An arginine on a loop, with a glutamate beside it, marks one edge of a largely hydrophobic patch of strands on the target, a sensory transduction regulator from the TACK group. The binder is a nanobody that covers both loop and patch.

Target sequence: MGLDEVEEILEEEGIDYRRVERAVITSFREGEVSYMLVILSDEEMTFIVGKTEPPLLADEELAKELLEENFKMNFASYQLGEDGEVLVTSFVRNKCIKQSFRRNFYATLSFLRKLGERIAS

Starting nanobody: EVQLQESGGGLVQAGGSLRLSCAASGSISSFAFMGWYRQAPGKQREVVAVIYINGFISYVDSVKGRFTISRDNAKNTVYLQMNSLKPEDTAVYYCNVVDLSRGGTQEWGKGTLVTVSS

Predicted complex (target, then binder):
């Protein structure tokens, strides 16, 4: 299962996490914002989904701005959930976890921190 | 803590359809995933269908093309549309969630029985 390799990497990085069923969950609290990351796997792919707490809800203007910022982003992108919540997402193939997961994980966290700046402002 | 209530189970002939519902006592927008598991007599509980926080959906192979999972965030409800039912689908179906707003705790419903007769 791709999540077993993810857990190994998180342990090497010294990152606390929880495994619950089909998800690995970790979070980082920085001031008034927490950054929640959920790592999910199917047979072929591992997905990294990040959100802020409190959630950032996008109106049309913010959604357009985030879409334009995606053009400049590597290894992660902004997405909208069904309720308009802003997510930061990334993925790697299961056979590439050792090579690429760290990069995509930290990219996701970096863009979450940029979202956090919007909440704090 | 989130409470889950399944409904829609019952007795149906092979080839028939049922729609299961799982109503949550709170908002489902913060769930890491929400889905359906089933347990047939004498077997281990198995995953049937899951919706993840990013909207991705996965199914166990034996139900692909026959079952459809969906959700309605306004009603805090997840659904399982089960078509072309087979006797081997007979099981107690459980709703399961992992709620990020409560530290990633796992919650289970009490289950609803689905019986498919030949």
């Amino acid at each position: 299962m791709g999540l077993d390799e993810v857990e190994e990497i998180l342990e090497e990085e010294g990152i606390d996490y929880r495994r619950v069923e089909r998800a690995v969950i970790t979070s980082f609290r920085e001031g008034e914002v927490s950054y929640m990351l959920v790592i999910l796997s199917d047979e072929e792919m591992t997905f990294i989904v990040g959100k802020t707490e409190p959630p950032l809800l996008a109106d049309e203007e913010l959604a357009k701005e985030l879409l334009e910022e995606n053009f400049k982003m590597n290894f992660a992108s902004y997405q909208l959930g069904e309720d308009g919540e802003v997510l930061v997402t990334s993925f790697v193939r299961n056979k590439c976890i050792k090579q690429s997961f760290r990069r995509n994980f930290y990219a996701t966290l970096s863009f979450l921190r940029k979202l956090g700046e919007r909440i704090a402002s | 803590e989130v409470q889950l209530q399944e409904s829609g189970g019952g007795l149906v002939q092979a080839g028939g359809s049922l729609r299961l519902s799982c109503a949550a006592s709170g908002s489902i927008s913060s769930f890491a995933f929400m889905g359906w598991y089933r347990q047939a007599p004498g077997k281990q509980r198995e995953v049937v269908a899951v919706i993840y926080i990013n909207g991705f959906i996965s199914y166990v192979d034996s139900v692909k093309g026959r079952f459809t999972i969906s959700r309605d965030n306004a009603k805090n409800t997840v659904y399982l549309q089960m078509n072309s039912l087979k006797p081997e689908d007979t099981a107690v179906y459980y709703c399961n969630v992992v709620d990020l707003s409560r530290g990633g705790t796992q919650e289970w419903g009490k289950g609803t029985l689905v019986t498919v007769s030949s």

Every structure and outcome here is computed rather than measured, with each design judged at its predicted interface. Numbering is sequential along each chain and follows no antibody scheme.

At the start, the nanobody's Tyr52 hydrogen-bonds to that arginine, Arg22, and its Tyr37 to the glutamate, Glu21. Its binding loops, CDR1, CDR2 and CDR3, lie across the strands. All mutations are in the nanobody, each made on the best design so far.

## Variant 1

What happens on changing serine 29 to lysine in CDR1 and glycine 104 to asparagine in CDR3?

Prediction: The pair scores below the starting design. Lys29, like the serine, only grazes the target. Asn104 gains a backbone hydrogen bond to the target's Arg18 and rests against Ile25, but the binder's Gln106 loses hold of the target's Glu21. Neither mutation can be blamed alone.

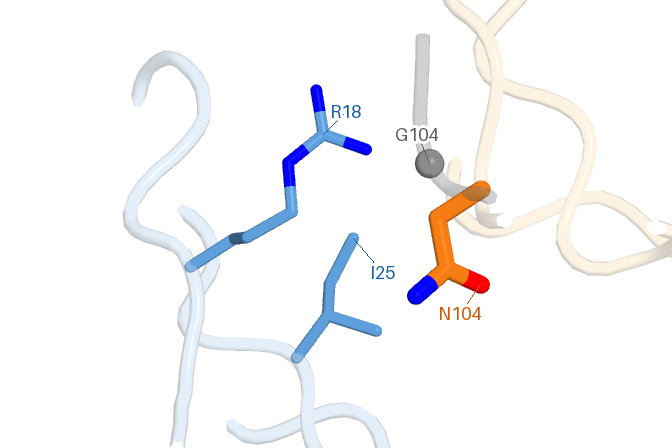
Glycine 104 to asparagine, with the old residue gray, the new one orange, and the target's Arg18 and Ile25 blue. Here and below, any dashes link polar atoms that lie close in one sampled model; only those that persist from model to model count as bonds in the text.

## Variant 2

How do alanine 32 to isoleucine in CDR1 and leucine 100 to isoleucine in CDR3 fare?

Prediction: The calculation disfavors them. Ile32 keeps the target's Val38 and adds Ile25. However, Leu100 spans the target's Ile25, Met36 and Val38, whereas Ile100 reaches only Met36. Branching nearer the backbone may suit this patch less well.

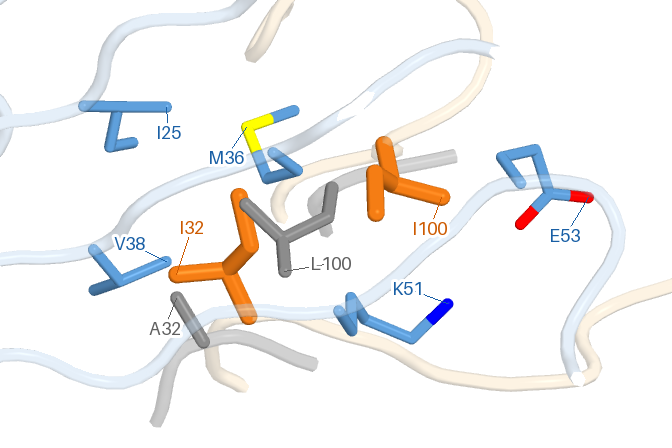
Leucine 100 to isoleucine and alanine 32 to isoleucine, with the target's Ile25, Met36 and Val38.

## Variant 3

Does changing glycine 103 to histidine in CDR3 matter?

Prediction: It scores about level with the starting design. Either residue hydrogen-bonds through its backbone to the target's Arg18, and the histidine ring finds no partner of its own.

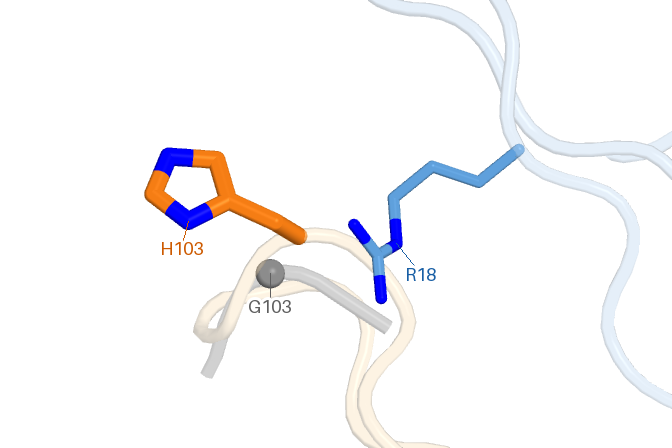
Glycine 103 to histidine, beside the target's Arg18.

## Variant 4

What about asparagine 54 to threonine in CDR2?

Prediction: This variant scores below the starting design. Asn54 lies against the target's Val49, which the shorter, branched threonine hardly reaches. The binder's Asn73 also loses the target's Asp83, and new contacts elsewhere apparently fail to compensate.

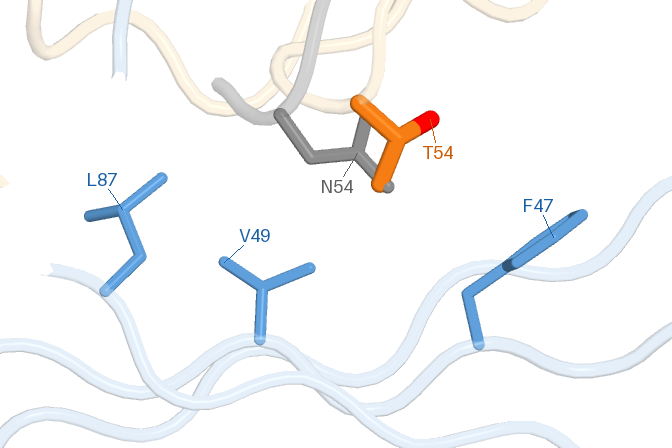
Asparagine 54 to threonine, near the target's Phe47, Val49 and Leu87.

## Variant 5

What follows from changing leucine 100 to aspartate?

Prediction: It is strongly disfavored. Leucine covers the target's Ile25, Met36 and Val38, while with aspartate the nanobody cannot be placed reliably at all. A likely reason is the cost of burying a charge against nonpolar side chains.

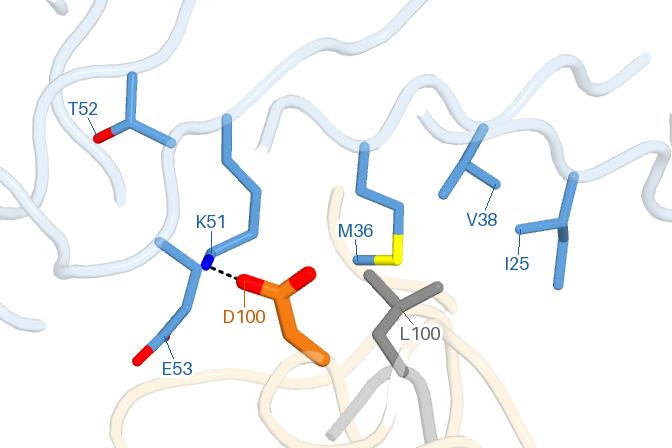
Leucine 100 to aspartate, with the target's Ile25, Met36, Val38 and Lys51.

## Variant 6

How does the design respond to phenylalanine 33 to tyrosine in CDR1 and phenylalanine 56 to arginine in CDR2?

Prediction: It scores far above the start and becomes the best design so far, so both mutations carry forward. Phe33 touches the target's Glu21 and Ala23. Tyr33 lies against Val20, Arg22 and Ala23 and, with its added hydroxyl, can hydrogen-bond to the Arg22 backbone. Arg56 keeps the old contact with the target's Phe47 and adds a salt bridge to Asp42. Each mutation combines packing with a new polar bond, which plausibly explains the gain, though their shares are unknown.

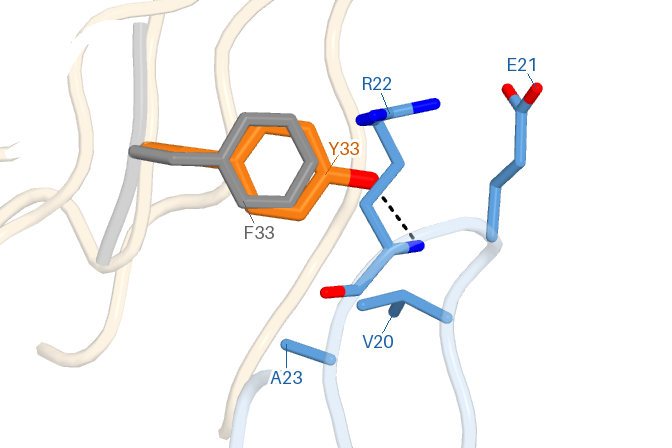
Phenylalanine 33 to tyrosine, with the target's Val20, Glu21, Arg22 and Ala23.

## Variant 7

Where do tyrosine 33 to arginine and glycine 104 to tyrosine lead?

Prediction: Together they score far below the best design so far. The nanobody shifts, and Arg33 leaves the target's Arg22 loop for Leu40. Tyr104 spreads over the hydrophobic patch but lacks glycine's backbone bond to the target's Arg18. The extra packing seems not to replace these anchors.

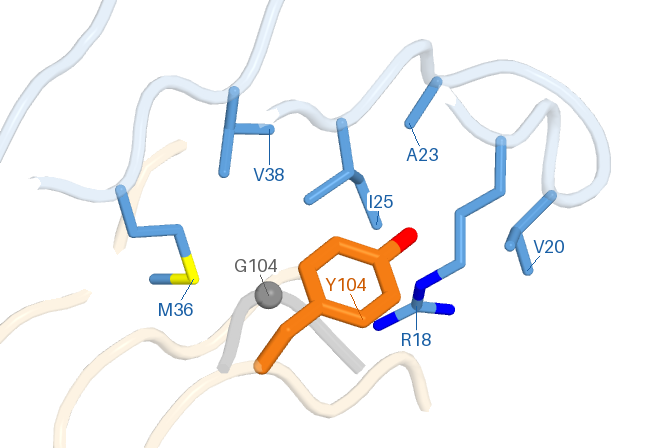
Glycine 104 to tyrosine, with the old binder laid onto the new pose, near the target's Arg18, Ala23, Ile25, Met36 and Val38.

## Variant 8

What does glutamine 106 to glutamate do in CDR3?

Prediction: The calculation favors it, and Glu106 is kept. Gln106 by now has no stable partner, while the glutamate sits near the target's Glu21. Like charges should repel, so the contacts do not explain this gain.

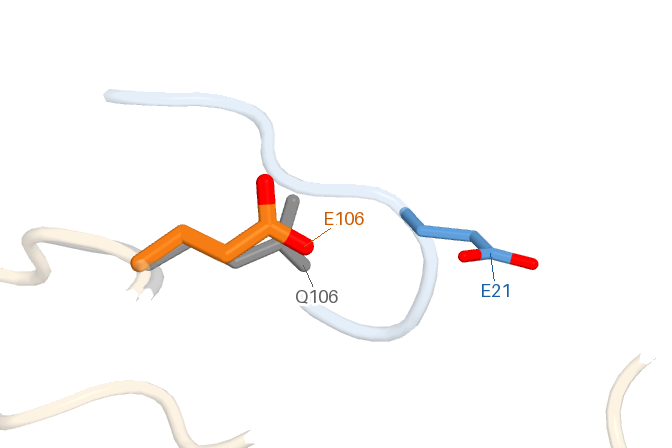
Glutamine 106 to glutamate, beside the target's Glu21.

## Variant 9

How does glycine 104 to alanine compare?

Prediction: It roughly ties with the best design so far, and glycine stays. Alanine preserves the backbone bond to the target's Arg18 and touches Ile25 and Met36, but a methyl group may bury too little surface to matter.

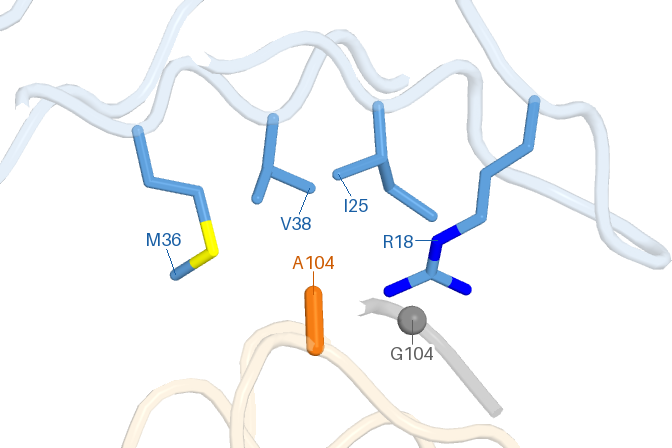
Glycine 104 to alanine, with the target's Arg18, Ile25 and Met36.

## Variant 10

What comes of asparagine 54 to isoleucine, together with serine 101 to alanine in CDR3?

Prediction: The pair is disfavored. Ile54 trades the target's Val49 for Phe47, and Ala101 loses serine's faint contact with the target's Met36. The binder moves, drawing its Tyr33 off the target's Val20 and Ala23, which may account for the drop.

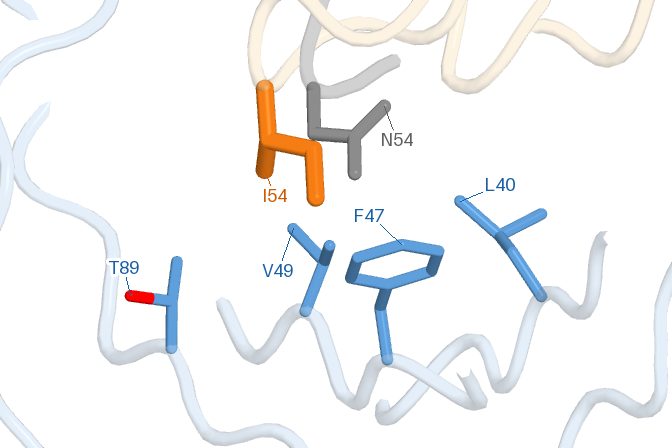
Asparagine 54 to isoleucine, near the target's Leu40, Phe47 and Val49.

## Variant 11

What is the effect of tyrosine 52 to leucine in CDR2 with leucine 100 to phenylalanine?

Prediction: This variant scores far below the best design so far. Leu52 keeps the target's Leu40 but lets go of Arg22, and the binder's Tyr33 and Tyr37 lose hydrogen bonds to that loop. Phe100 gives up the target's Ile25 while reaching Leu37 and Lys51. A loosened grip on the loop is a plausible cause, though either mutation could contribute.

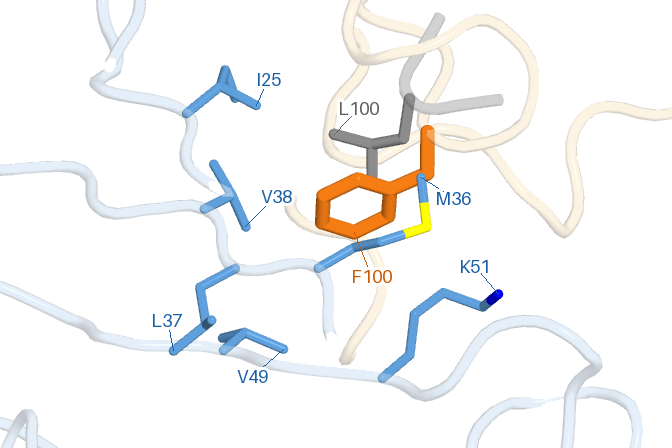
Leucine 100 to phenylalanine, with the target's Ile25, Met36, Leu37, Val38 and Lys51.

## Variant 12

How does asparagine 54 to arginine fare?

Prediction: The calculation disfavors it. The long side chain leaves the target's Val49 and merely brushes Gln79 and Thr89. As the nanobody shifts, its Ala32 slides from the target's Val38 to Leu40. Asparagine's fit against Val49 may help keep the interface aligned.

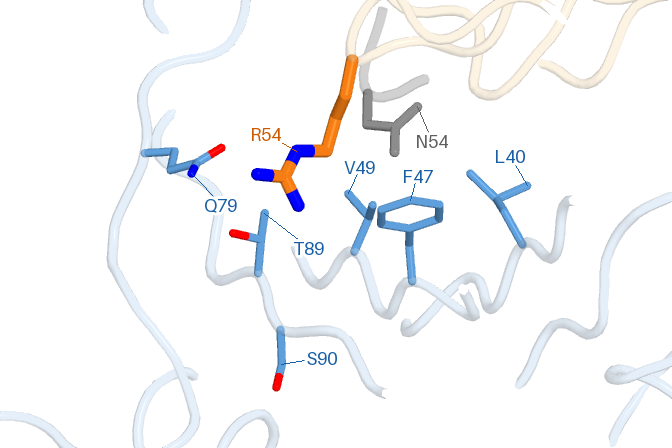
Asparagine 54 to arginine, near the target's Val49, Gln79 and Thr89.

## Variant 13

What if tyrosine 33 to leucine is paired with tyrosine 52 to leucine?

Prediction: The result scores far below the best design so far. Both tyrosines lean on the target's Arg22, whereas in the shifted complex both leucines meet only Leu40. Leucine offers neither a flat ring nor a hydroxyl, features that probably suit this loop.

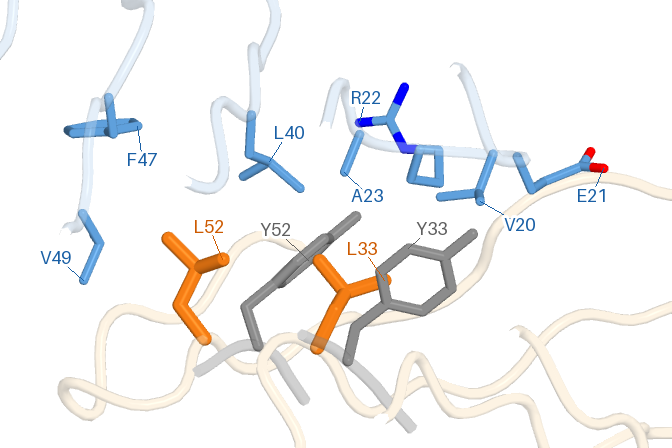
Tyrosine 33 to leucine and tyrosine 52 to leucine, with the target's Val20, Arg22, Ala23 and Leu40.

## Variant 14

What happens with glycine 104 to valine?

Prediction: It scores above the best design so far and is carried forward. Val104 retains the backbone bond to the target's Arg18 and nestles against Arg18 and Ile25. Elsewhere, the binder's Ser30 gains a hydrogen bond to the target's Lys51, and its Glu106 no longer crowds the target's Glu21. Valine may be large enough to add useful packing yet small enough to preserve the backbone bond.

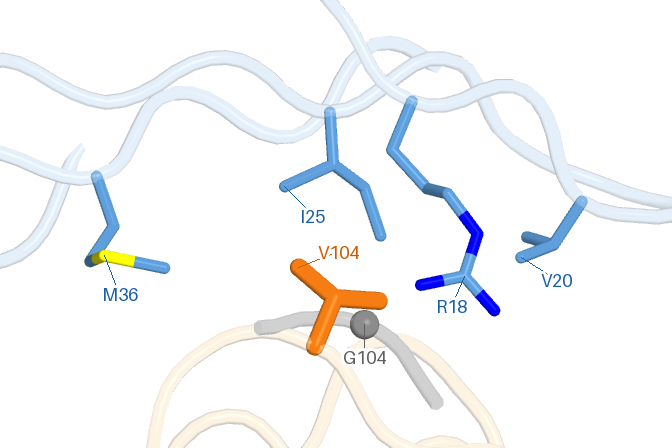
Glycine 104 to valine, with the target's Arg18, Val20, Ile25 and Met36.

## Variant 15

How is alanine 32 to tryptophan received?

Prediction: The calculation strongly disfavors it. Ala32 sits directly on the target's Val38, and with tryptophan no trustworthy arrangement of the complex emerges. There is probably no room for so large a ring.

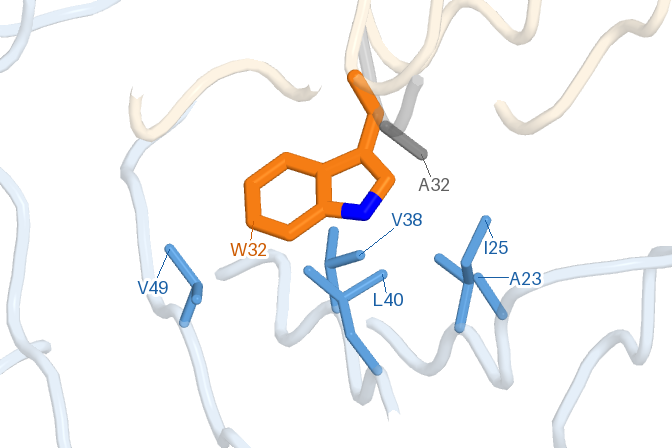
Alanine 32 to tryptophan, with the variant laid onto the earlier design's pose, near the target's Ile25, Val38 and Leu40.

## Variant 16

What does serine 30 to lysine do in CDR1?

Prediction: Lysine scores below serine. Ser30 hydrogen-bonds to both Lys51 and Glu53 on the target. Lys30 forms a salt bridge with Glu53 but brings its positive charge close to Lys51. A small neutral hydroxyl seems the better match for these opposite charges.

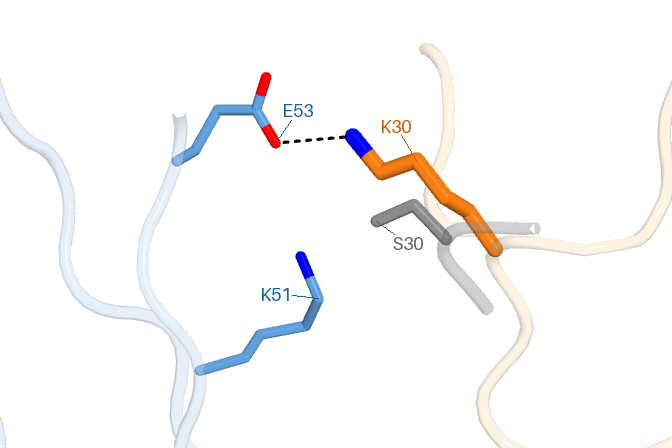
Serine 30 to lysine, beside the target's Lys51 and Glu53.

## Variant 17

What about valine 98 to phenylalanine and valine 104 to proline, both in CDR3?

Prediction: The pair is disfavored. Phe98 extends valine's contact with the target's Val20 to Ala23 and Ile25. Pro104 keeps the backbone bond to the target's Arg18, but its packing moves to Met36. The nanobody also shifts, costing its Ser30 the hydrogen bonds to the target's Lys51 and Glu53, and such losses may outweigh the added packing.

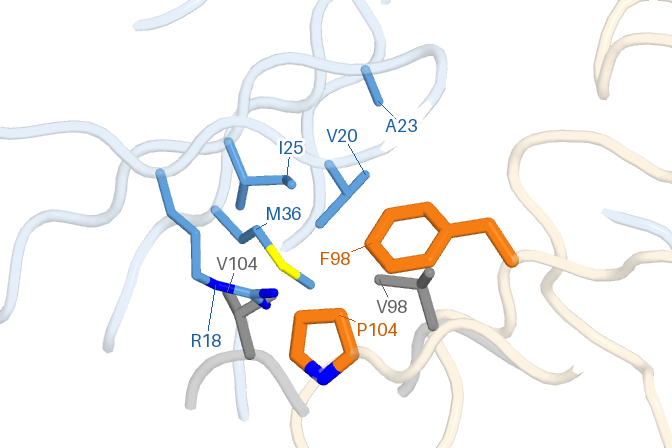
Valine 104 to proline and valine 98 to phenylalanine, with the target's Arg18, Val20, Ala23, Ile25 and Met36.

## What this target wants

The best design overall is variant 14, which scores far above the start and has a confidently predicted interface. It carries phenylalanine 33 to tyrosine, phenylalanine 56 to arginine, glycine 104 to valine and glutamine 106 to glutamate.

Final nanobody: EVQLQESGGGLVQAGGSLRLSCAASGSISSFAYMGWYRQAPGKQREVVAVIYINGRISYVDSVKGRFTISRDNAKNTVYLQMNSLKPEDTAVYYCNVVDLSRGVTEEWGKGTLVTVSS

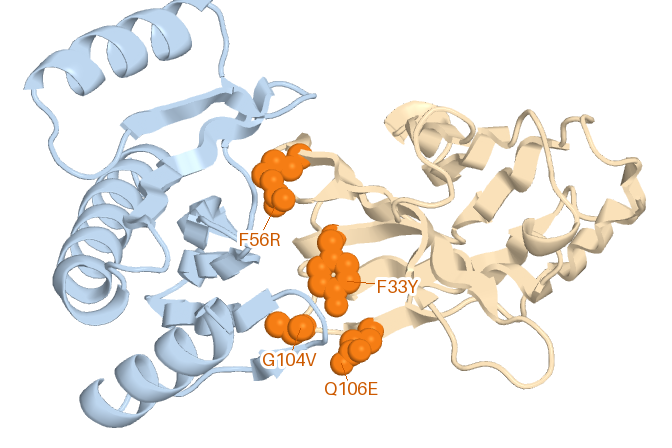
The whole final complex, with the target pale blue, the binder pale orange and the side chains that differ from the start as orange spheres.

Around the target's Glu21 and Arg22, the predictions favor aromatic side chains that can also form hydrogen bonds, supplied by the binder's Tyr33, Tyr37 and Tyr52. Over the hydrophobic strands, they favor a modest, close fit: the binder's Ala32 on the target's Val38, its Asn54 on Val49, its Val98 on Val20, its Leu100 on Ile25 and Met36, and its Val104 on Ile25 with a backbone bond to Arg18.

At the charged rim, the favored design pairs its Arg56 with the target's Asp42, its Glu106 with Arg18, and its neutral Ser30 with Lys51 and Glu53. Its framework residues Arg71 and Asn73, never varied, meet the target's acidic loop at Glu82 and Asp83.

The predictions argue against a negative charge at binder position 100, a bulky ring at 32, lysine at 30, and threonine, isoleucine or arginine at 54. Variants that replace Tyr33 or Tyr52, always alongside another mutation, are strongly disfavored. So, to varying degrees, is every variant that gains contacts while shifting the nanobody out of position.